The target was a HicB-like antitoxin domain protein, with this sequence: MKSYVFRVVIEEDSFEDGGQAYHAYCPALAGCHTWGHTSEEALVNIQEAVELYVEDLIESSGEIPTDPSKGAVEFDTPSVVVNV

The starting binder was a nanobody: QVQLVESGGALVQPGGSLRLSCAASGFTVSRAIMRWYRQAPGKEREWVATINGRRGLTAYEDSVKGRFTISRDDARNTVYLQMNSLKPEDTAVYYCAKQDGPTVSRYFKQSWGQGTQVTVSS

Predicted complex (target, then binder):
Amino acid sequence: MKSYVFRVVIEEDSFEDGGQAYHAYCPALAGCHTWGHTSEEALVNIQEAVELYVEDLIESSGEIPTDPSKGAVEFDTPSVVVNV
Amino acid sequence: QVQLVESGGALVQPGGSLRLSCAASGFTVSRAIMRWYRQAPGKEREWVATINGRRGLTAYEDSVKGRFTISRDDARNTVYLQMNSLKPEDTAVYYCAKQDGPTVSRYFKQSWGQGTQVTVSS
Repeated sequence: MKSYVFRVVIEEDSFEDGGQAYHAYCPALAGCHTWGHTSEEALVNIQEAVELYVEDLIESSGEIPTDPSKGAVEFDTPSVVVNV
Repeated sequence: QVQLVESGGALVQPGGSLRLSCAASGFTVSRAIMRWYRQAPGKEREWVATINGRRGLTAYEDSVKGRFTISRDDARNTVYLQMNSLKPEDTAVYYCAKQDGPTVSRYFKQSWGQGTQVTVSS
């Protein structure tokens, strides 16, 4: 079993109508972006976007990025992420 | 041919409870980001809650946290909003929305239902 950890970025942004939004993206995964009405919503949505992106890569036999300088790390064993 | 039909809106007393339903067709709710919004008289439409695709993770607007719960029934392709401890300021038309396009898009559009009226008054 392999585990992957991806750094994400959340920043303030605006929806198309000018309302306040939060933009989340994954630097290691090109085009992996989402938006939310709060940082919490953006965070839960980017988690799904990363999972779907990685599933798509696996199904297409694409290589999963593991460059630590872009915030992507692969582990050969199960891993736990702790946020402090 | 995405369709969203809200139901369950009613007149209730303060402190009461309601459960709204959003019956979906033309797509699978467990593969989409689904949201509830509300629009009170004279106010702009505001976001209330989100449930995302496969994992069903949720997020809430601060004023409804602890009182409202978004959920879904994948077998019925239906999203719910359980509203407890209702207050007069919860009076609004409630809309179900589906995020269109891929979740990785920089911008998104939403498909909307027609809304269901919730009125909280004594």

The site on the target combined an acidic helical face, running from Glu40 to Asp56 and including nonpolar Val44, Ala49 and Leu52, with the strand and loop segments Asp13 to Glu16 and His33 to Thr38. All structures and effects on binding were computed, not measured. Residues are numbered sequentially along each chain, not by an antibody scheme. Every mutation was made in the binder, on the current lead. At first this was the starting nanobody, which could not be placed reliably on the target.

## Trial 1: Phe108→Val

Phe108, in the third binding loop (CDR3), had no assignable partners. Shrinking it to valine was predicted to diminish binding. The placement stayed uncertain, so contacts offered no explanation.

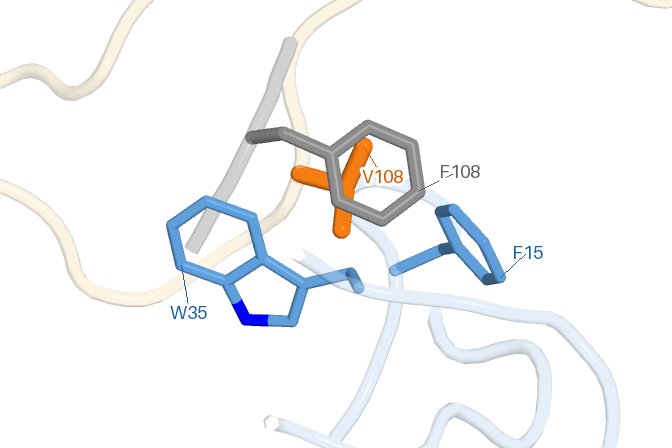
Phe108→Val, with the old binder overlaid on the new pose, showing the old side chain in gray, the new in orange, and target Phe15 and Trp35 in blue. Each close-up shows one of several predicted models, with close polar atoms joined by dashes; only those that persist from model to model count as bonds in the text.

## Trial 2: Asn52→Met

In CDR2, polar Asn52, its contacts also unknown, became a longer, nonpolar methionine. The exchange was computed to be unfavorable, and no dependable structure emerged to show why.

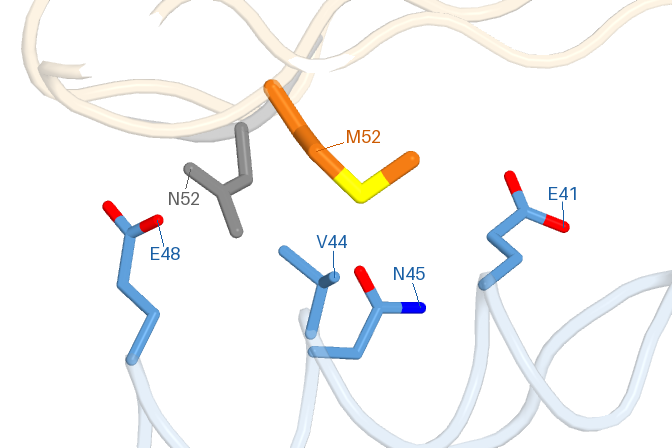
Asn52→Met with target Glu41, Val44, Asn45 and Glu48.

## Trial 3: Arg35→Glu and Arg55→Gln

These mutations reversed a positive charge in CDR1 and removed another in CDR2, neither with established partners. Predicted binding diminished. The complex remained unresolved, although a less positive binder would plausibly suit an acidic surface less well.

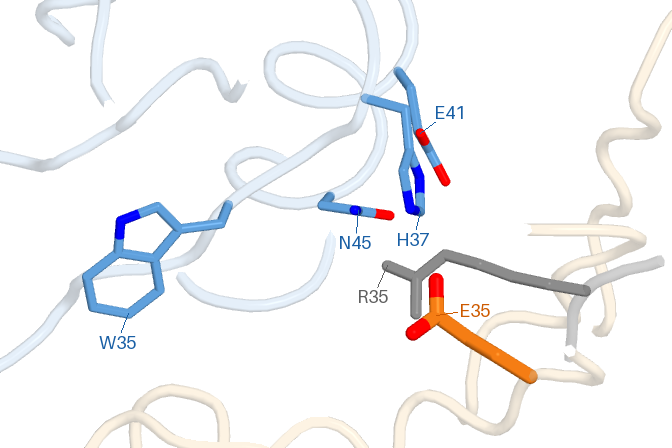
Arg35→Glu with target Trp35, His37, Glu41 and Asn45.

## Trial 4: Thr103→Tyr and Tyr107→Ser

CDR3, still without defined contacts, gained an aromatic ring at one position and lost one at another. The pair was predicted to boost binding and became the current lead.

A credible pose now appeared. Tyr103 lay against target Ala49 and hydrogen-bonded to Asp56, while Ser107 met target Glu16. The new tyrosine may have anchored the loop on the helix, but the mutations were not tested separately.

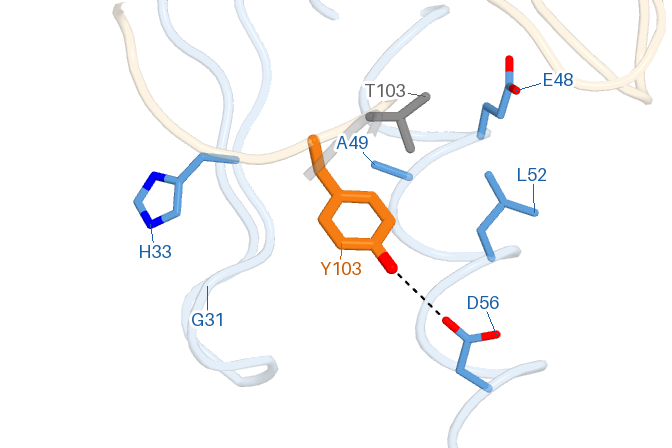
Thr103→Tyr with target His33, Ala49, Leu52 and Asp56.

## Trial 5: Val104→Gly

Val104 of CDR3 shared a backbone hydrogen bond with target His33. Removing its side chain was computed to be strongly favorable, and the mutation was kept. Gly104 only grazed target Trp35, so its own contacts did not explain the gain. Glycine's small size and backbone freedom may have let the neighboring residues settle better.

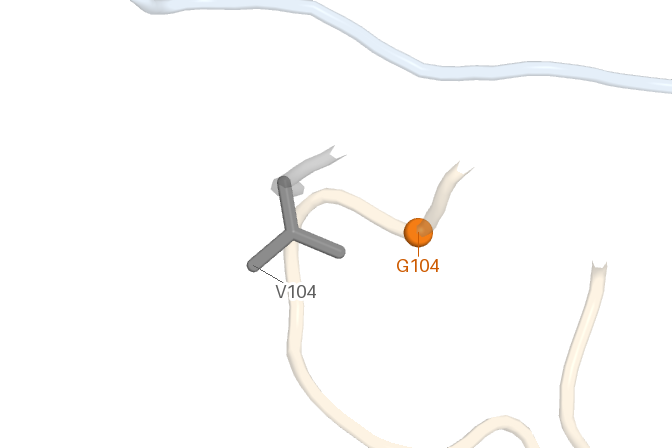
Val104→Gly, with the old binder overlaid on the new pose and no target residue near enough to draw.

## Trial 6: Thr58→His and Ser105→Ile

Thr58 in CDR2 had brushed target Glu40 and Val44, and Ser105 in CDR3 had brushed target Phe15 and Trp35. Enlarging both was predicted to diminish binding sharply.

Neither replacement held a lasting contact. Despite new contacts elsewhere, binder Arg106 lost its hydrogen bonds to the target backbone at Ser14 and Glu16, and binder Ala59 left target Glu40. The added bulk probably displaced useful neighbors.

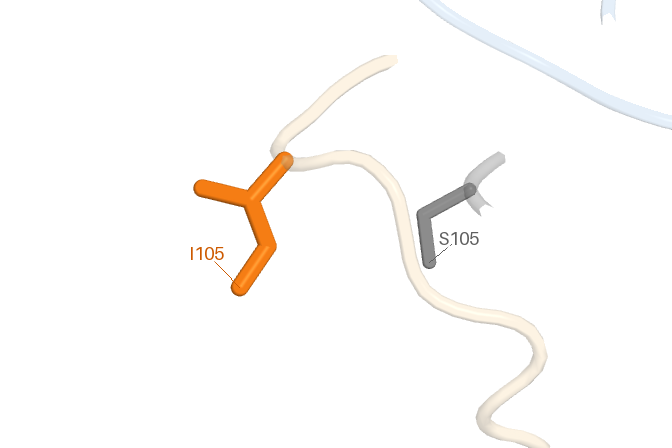
Ser105→Ile, with the old binder overlaid on the new pose and no target residue within drawing range.

## Trial 7: Gly53→Ala, Arg55→Tyr and Leu57→Val

In CDR2, the Gly53 backbone hydrogen-bonded to target Glu48, Arg55 formed a salt bridge with target Glu51, and Leu57 rested on target Val44. Replacing all three was computed to be highly unfavorable. The binder could no longer be placed with confidence. Lost charge pairing, a crowded turn or the shorter nonpolar side chain could each have contributed.

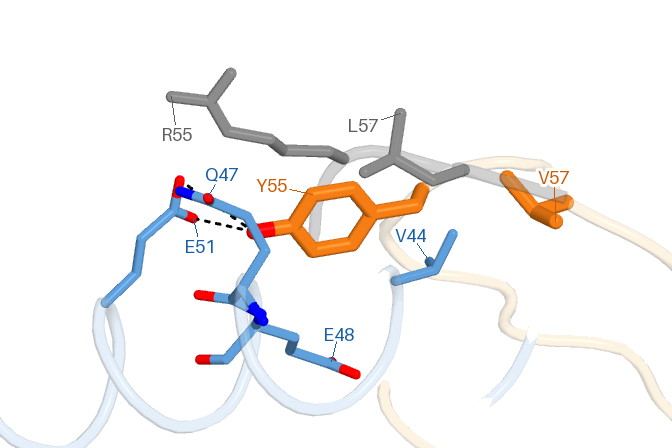
Arg55→Tyr and Leu57→Val with target Val44, Gln47, Glu48 and Glu51.

## Trial 8: Thr50→Arg, Leu57→Tyr and Ser107→His

Thr50 of CDR2 hydrogen-bonded to target Glu41, Leu57 lay on target Val44, and Ser107 skimmed target Glu16. With larger residues at all three positions, predicted binding diminished.

Arg50 made a salt bridge to target Glu41, but Tyr57 hardly met the target and His107 made no stable contact. The pose shifted, and framework Trp47 came away from target Thr38 and Glu41. The new charge pairing apparently did not repay the disturbed fit.

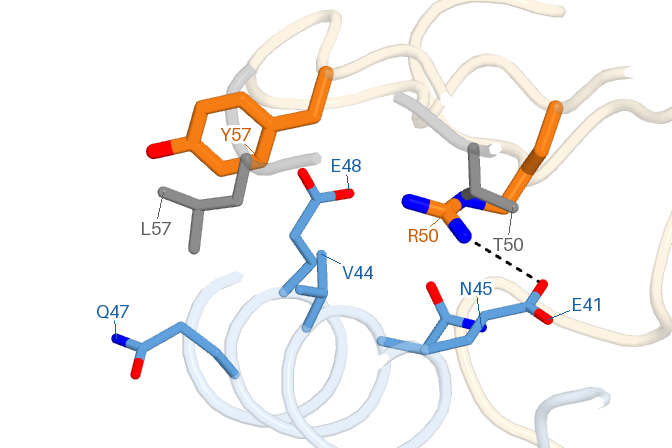
Thr50→Arg and Leu57→Tyr with target Glu41, Val44, Asn45, Gln47 and Glu48.

## Trial 9: Arg55→His, Ser105→Met and Ser107→Lys

Arg55 was paired with target Glu51, while the serines lightly touched target Phe15, Trp35 and Glu16. The combination was predicted to diminish binding greatly and left no trustworthy pose. Histidine, shorter and mostly neutral, was probably a poor substitute in the salt bridge, though the bulkier CDR3 may also have mattered.

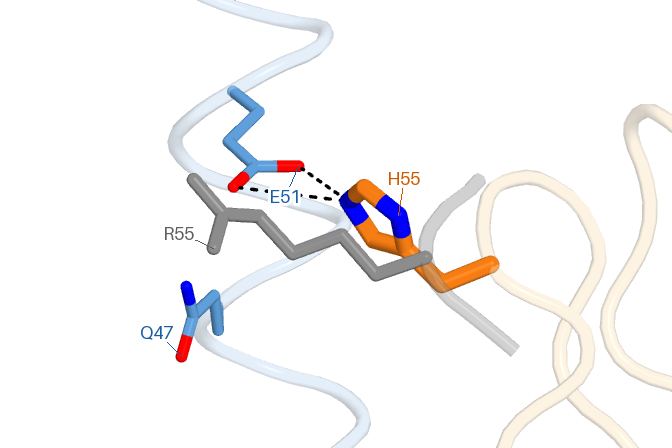
Arg55→His with target Gln47 and Glu51.

## Trial 10: Arg31→Thr

Arg31 in CDR1 made only glancing contact with target Glu48. Threonine left predicted binding essentially unchanged, and the current lead kept its arginine. The new residue touched the same glutamate just as faintly, suggesting that the position contributed little in this design.

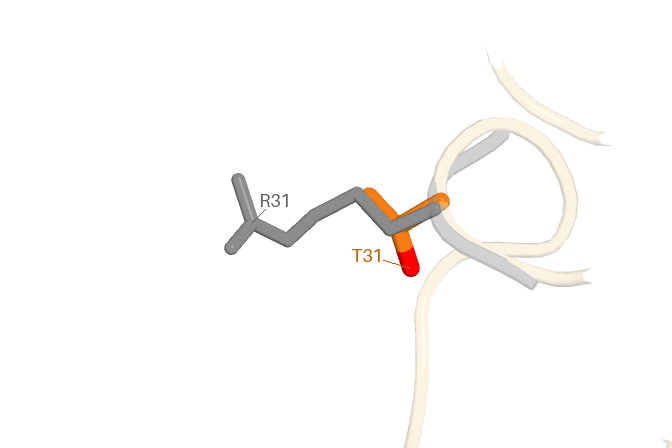
Arg31→Thr, with no target residue close enough to be shown.

## Trial 11: Asn52→Ser, Gly101→Asp and Phe108→Leu

Asn52 hydrogen-bonded to the backbone of target Val44 and pressed against Glu48. In CDR3, Gly101 had no regular partner, and Phe108 lay on target Phe15 and His37. Together the mutations were computed to be favorable, and all were carried forward.

Ser52 touched the helix only lightly, Asp101 stayed free, and Leu108 retained target Phe15. The gains appeared elsewhere: binder Arg31 formed a salt bridge with target Glu55, and binder Ile33 and Arg55 settled against target Glu48 and Gln47, respectively. Smaller side chains at 52 and 108 may have allowed closer seating, but no mutation could be credited alone.

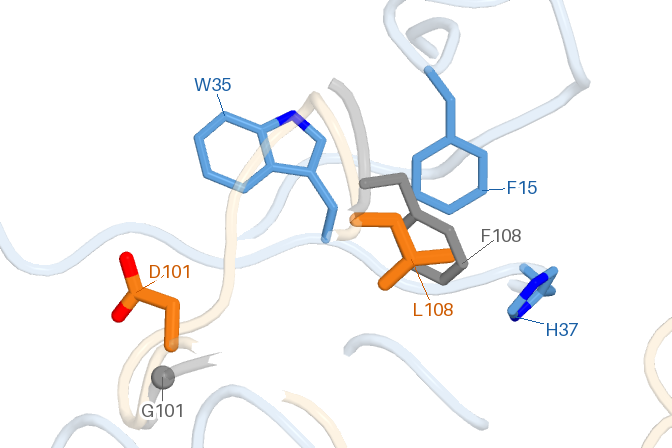
Phe108→Leu and Gly101→Asp with target Phe15, Trp35 and His37.

## Trial 12: Arg31→Asn, Thr50→Lys and Arg54→Asn

Arg31 and CDR2's Arg54 both paired with target Glu55. The Arg54 backbone also bonded to target Glu48, and Thr50 to target Glu41. This set was predicted to diminish binding.

Lys50 reached target Asn45 and formed a salt bridge with Glu48, but neither asparagine engaged the target, and binder Ile33 and Gly53 lost their hold on the helix. A new charge at 50 seemingly could not offset those losses.

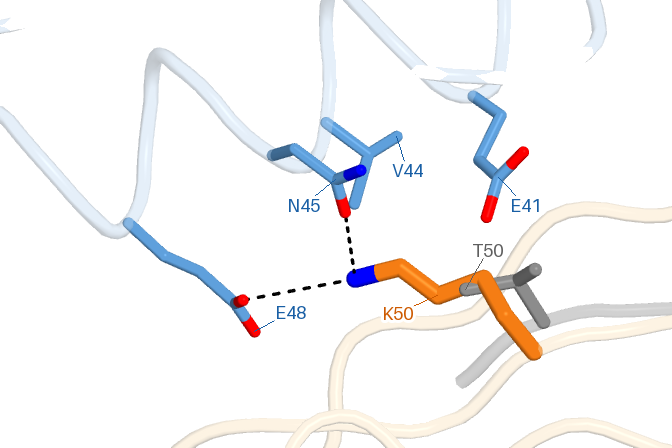
Thr50→Lys with target Glu41, Val44, Asn45 and Glu48.

## Trial 13: Gly53→Leu, Tyr103→Ser and Gly104→Asp

Tyr103 by now nestled against target Ala49, Leu52 and Tyr53, with hydrogen bonds to Thr34 and the Tyr53 backbone. Gly53 bonded to target Glu48, and Gly104 skirted target Thr34 and Trp35. The computed effect of replacing them was very unfavorable.

Leu53 leaned on target Glu48 without the hydrogen bond, Ser103 lost touch, and Asp104 sat near the like charge of target Glu16. Lost aromatic packing and electrostatic repulsion were both likely costs.

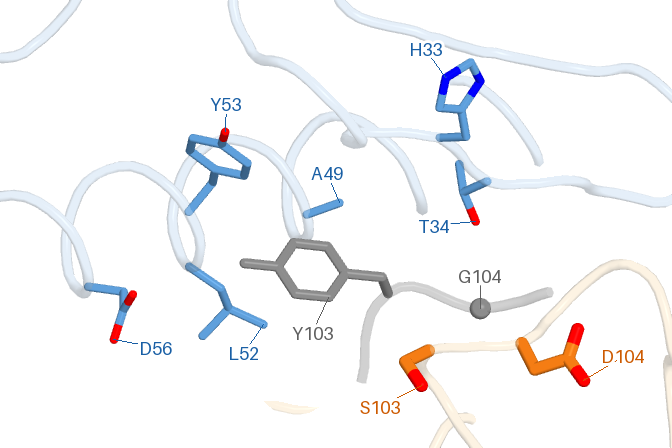
Tyr103→Ser and Gly104→Asp with target His33, Thr34, Ala49, Leu52 and Tyr53.

## Trial 14: Gly53→Arg and Leu57→Val

Gly53 held target Glu48 through its backbone, and Leu57 covered target Val44 and Gln47. Mutating both greatly diminished predicted binding.

Arg53 lay against target Glu48 with neither a salt bridge nor the backbone bond, and Val57 reached only Val44. Binder Arg31 and Ile33 also lost helix contacts. Position 53 may have had little room for a side chain, even one of complementary charge.

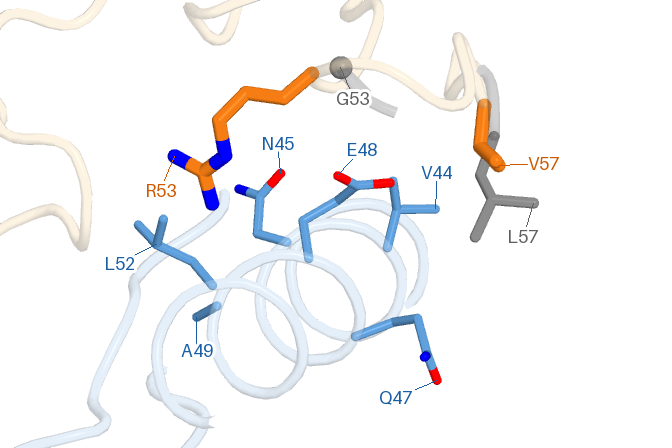
Gly53→Arg and Leu57→Val with target Val44, Asn45, Gln47 and Glu48.

## Trial 15: Arg31→Val, Arg35→Leu and Arg106→Gln

These arginines formed salt bridges with target Glu55, Glu41 and Asp13, respectively. Arg106, in CDR3, also hydrogen-bonded to target Ser14 and Glu16. Neutralizing them was computed to be strongly unfavorable.

Val31 disengaged, and Leu35 only brushed target His37 and Glu41. Gln106 preserved the bonds to the target backbone but not the salt bridge, which pointed to lost charge pairing as the shared cost.

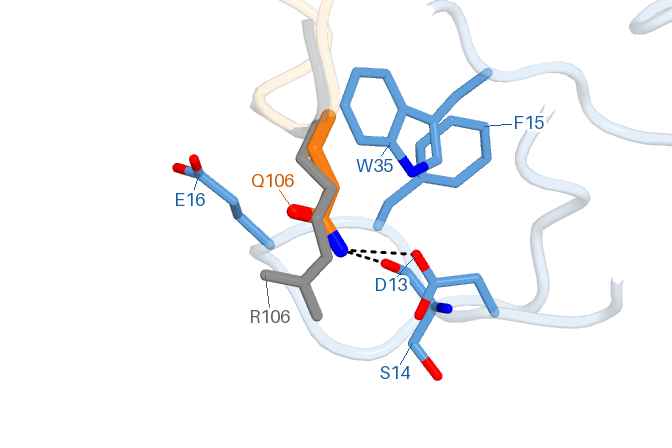
Arg106→Gln with target Asp13, Ser14, Phe15, Glu16 and Trp35.

## Trial 16: Tyr103→Thr and Ser107→Tyr

Tyr103, seated on the target helix, and Ser107, against target Glu16, reverted to their starting identities. This was predicted to diminish binding substantially.

Tyr107 still met target Glu16, although binder Arg106 lost a hydrogen bond to target Ser14. Thr103 kept target Thr34 and Ala49 but fell short of Leu52 and Tyr53, making its reduced reach the likelier cause.

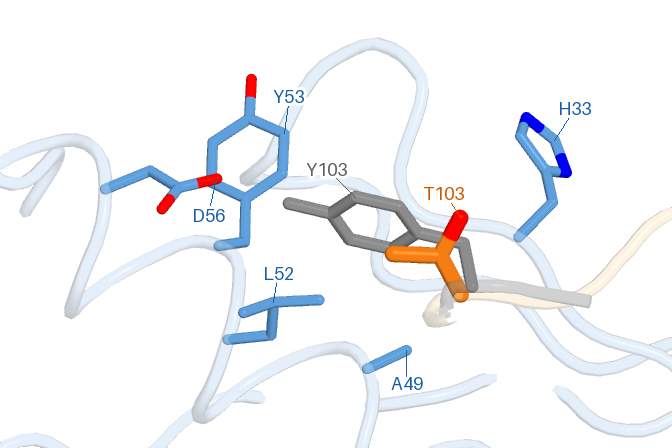
Tyr103→Thr with target His33, Ala49, Leu52, Tyr53 and Asp56.

## Trial 17: Ile33→Tyr and Tyr103→Met

Ile33 of CDR1 rested on target Asn45 and Glu48, while Tyr103 spanned target Ala49, Leu52 and Tyr53. The double mutation was computed to be highly unfavorable.

Tyr33 kept its predecessor's partners and added a hydrogen bond to the target backbone. Met103 missed target Tyr53, and binder Arg31 lost its salt bridge. A flexible nonpolar chain may not have replaced tyrosine's ring and hydroxyl, or the bulk at 33 may have unsettled the fit.

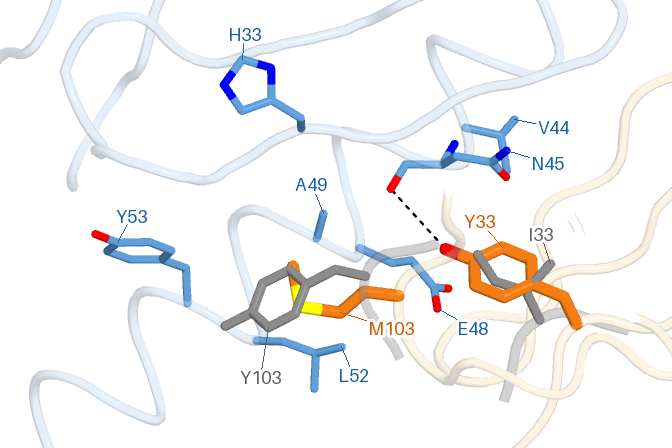
Tyr103→Met and Ile33→Tyr with target Asn45, Glu48, Ala49, Leu52 and Tyr53.

## Trial 18: Arg31→Lys and Arg35→Thr

Arg31 paired with target Glu55, and Arg35 lay along target His37 while pairing with Glu41. Binding was predicted to diminish with the replacements.

Lys31 merely grazed target Glu48, as Thr35 did target Glu41, and framework Tyr37 lost its hydrogen bond to target His37. The missing salt bridges probably mattered, and retaining a positive charge at 31 had not preserved the pairing there.

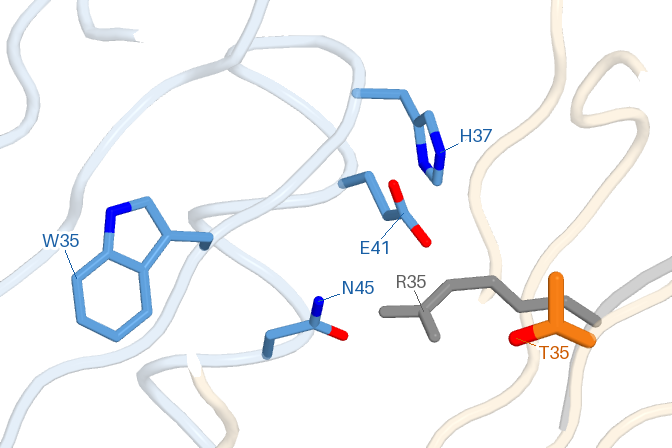
Arg35→Thr with target Trp35, His37, Glu41 and Asn45.

## Trial 19: Tyr103→Thr and Gly104→Ser

Tyr103 linked the target helix with target Thr34, and Gly104 lightly touched target Thr34 and Trp35. Small polar residues at both positions were computed to be very unfavorable.

Both made only faint contacts, while binder Arg31 lost its salt bridge and Arg106 a hydrogen bond. The result again suggested a need for the ring at 103, with a possible added cost from losing glycine.

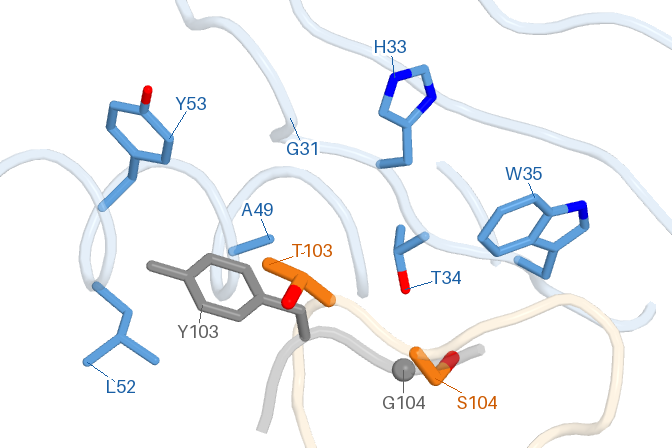
Tyr103→Thr and Gly104→Ser with target His33, Thr34, Trp35, Ala49, Leu52 and Tyr53.

## The resulting design

The best design was the lead from trial 11, carrying Asn52→Ser, Gly101→Asp, Thr103→Tyr, Val104→Gly, Tyr107→Ser and Phe108→Leu. It had a confidently modelled interface and was predicted to bind far better than the start.

Its sequence was: QVQLVESGGALVQPGGSLRLSCAASGFTVSRAIMRWYRQAPGKEREWVATISGRRGLTAYEDSVKGRFTISRDDARNTVYLQMNSLKPEDTAVYYCAKQDDPYGSRSLKQSWGQGTQVTVSS

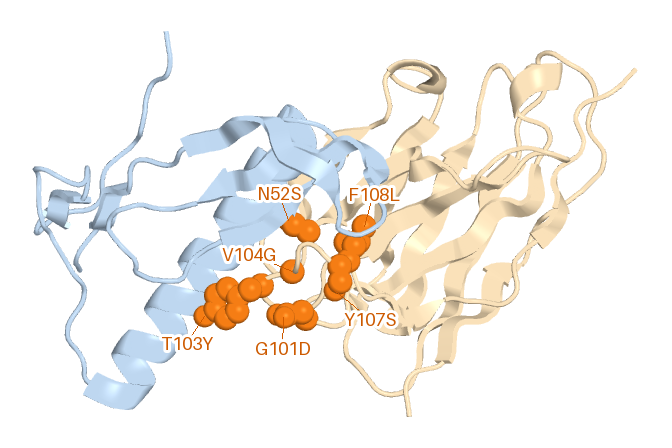
The final complex, with the target pale blue, the binder pale orange and the side chains that differ from the start as orange spheres.

The predictions favored a binder whose positive side chains met particular target carboxylates: Arg35 with Glu41, Arg55 with Glu51, Arg31 and Arg54 with Glu55, Arg106 with Asp13, and framework Lys65 with Glu40. Placement appeared to matter more than net charge, since variants that added arginine or lysine at binder positions 50, 53 or 107 all fared worse.

In CDR3 they favored tyrosine at 103, long enough to cover target Ala49, Leu52 and Tyr53, followed by glycine at 104. That glycine was the only gain traced to a single mutation, and most other preferences were inferred from combinations. Around these residues, the preferred binder kept small side chains at 50, 52, 105 and 107 and glycine at 53. Its Ile33 and Leu57 supplied nonpolar packing on the helix, Leu108 covered target Phe15, and framework Tyr37 and Trp47 lay against target His37.

The predictions argued against stripping the paired arginines, replacing Tyr103, bringing an acidic side chain near target Glu16, or adding bulk where small residues seemed to let the loops sit close to the target.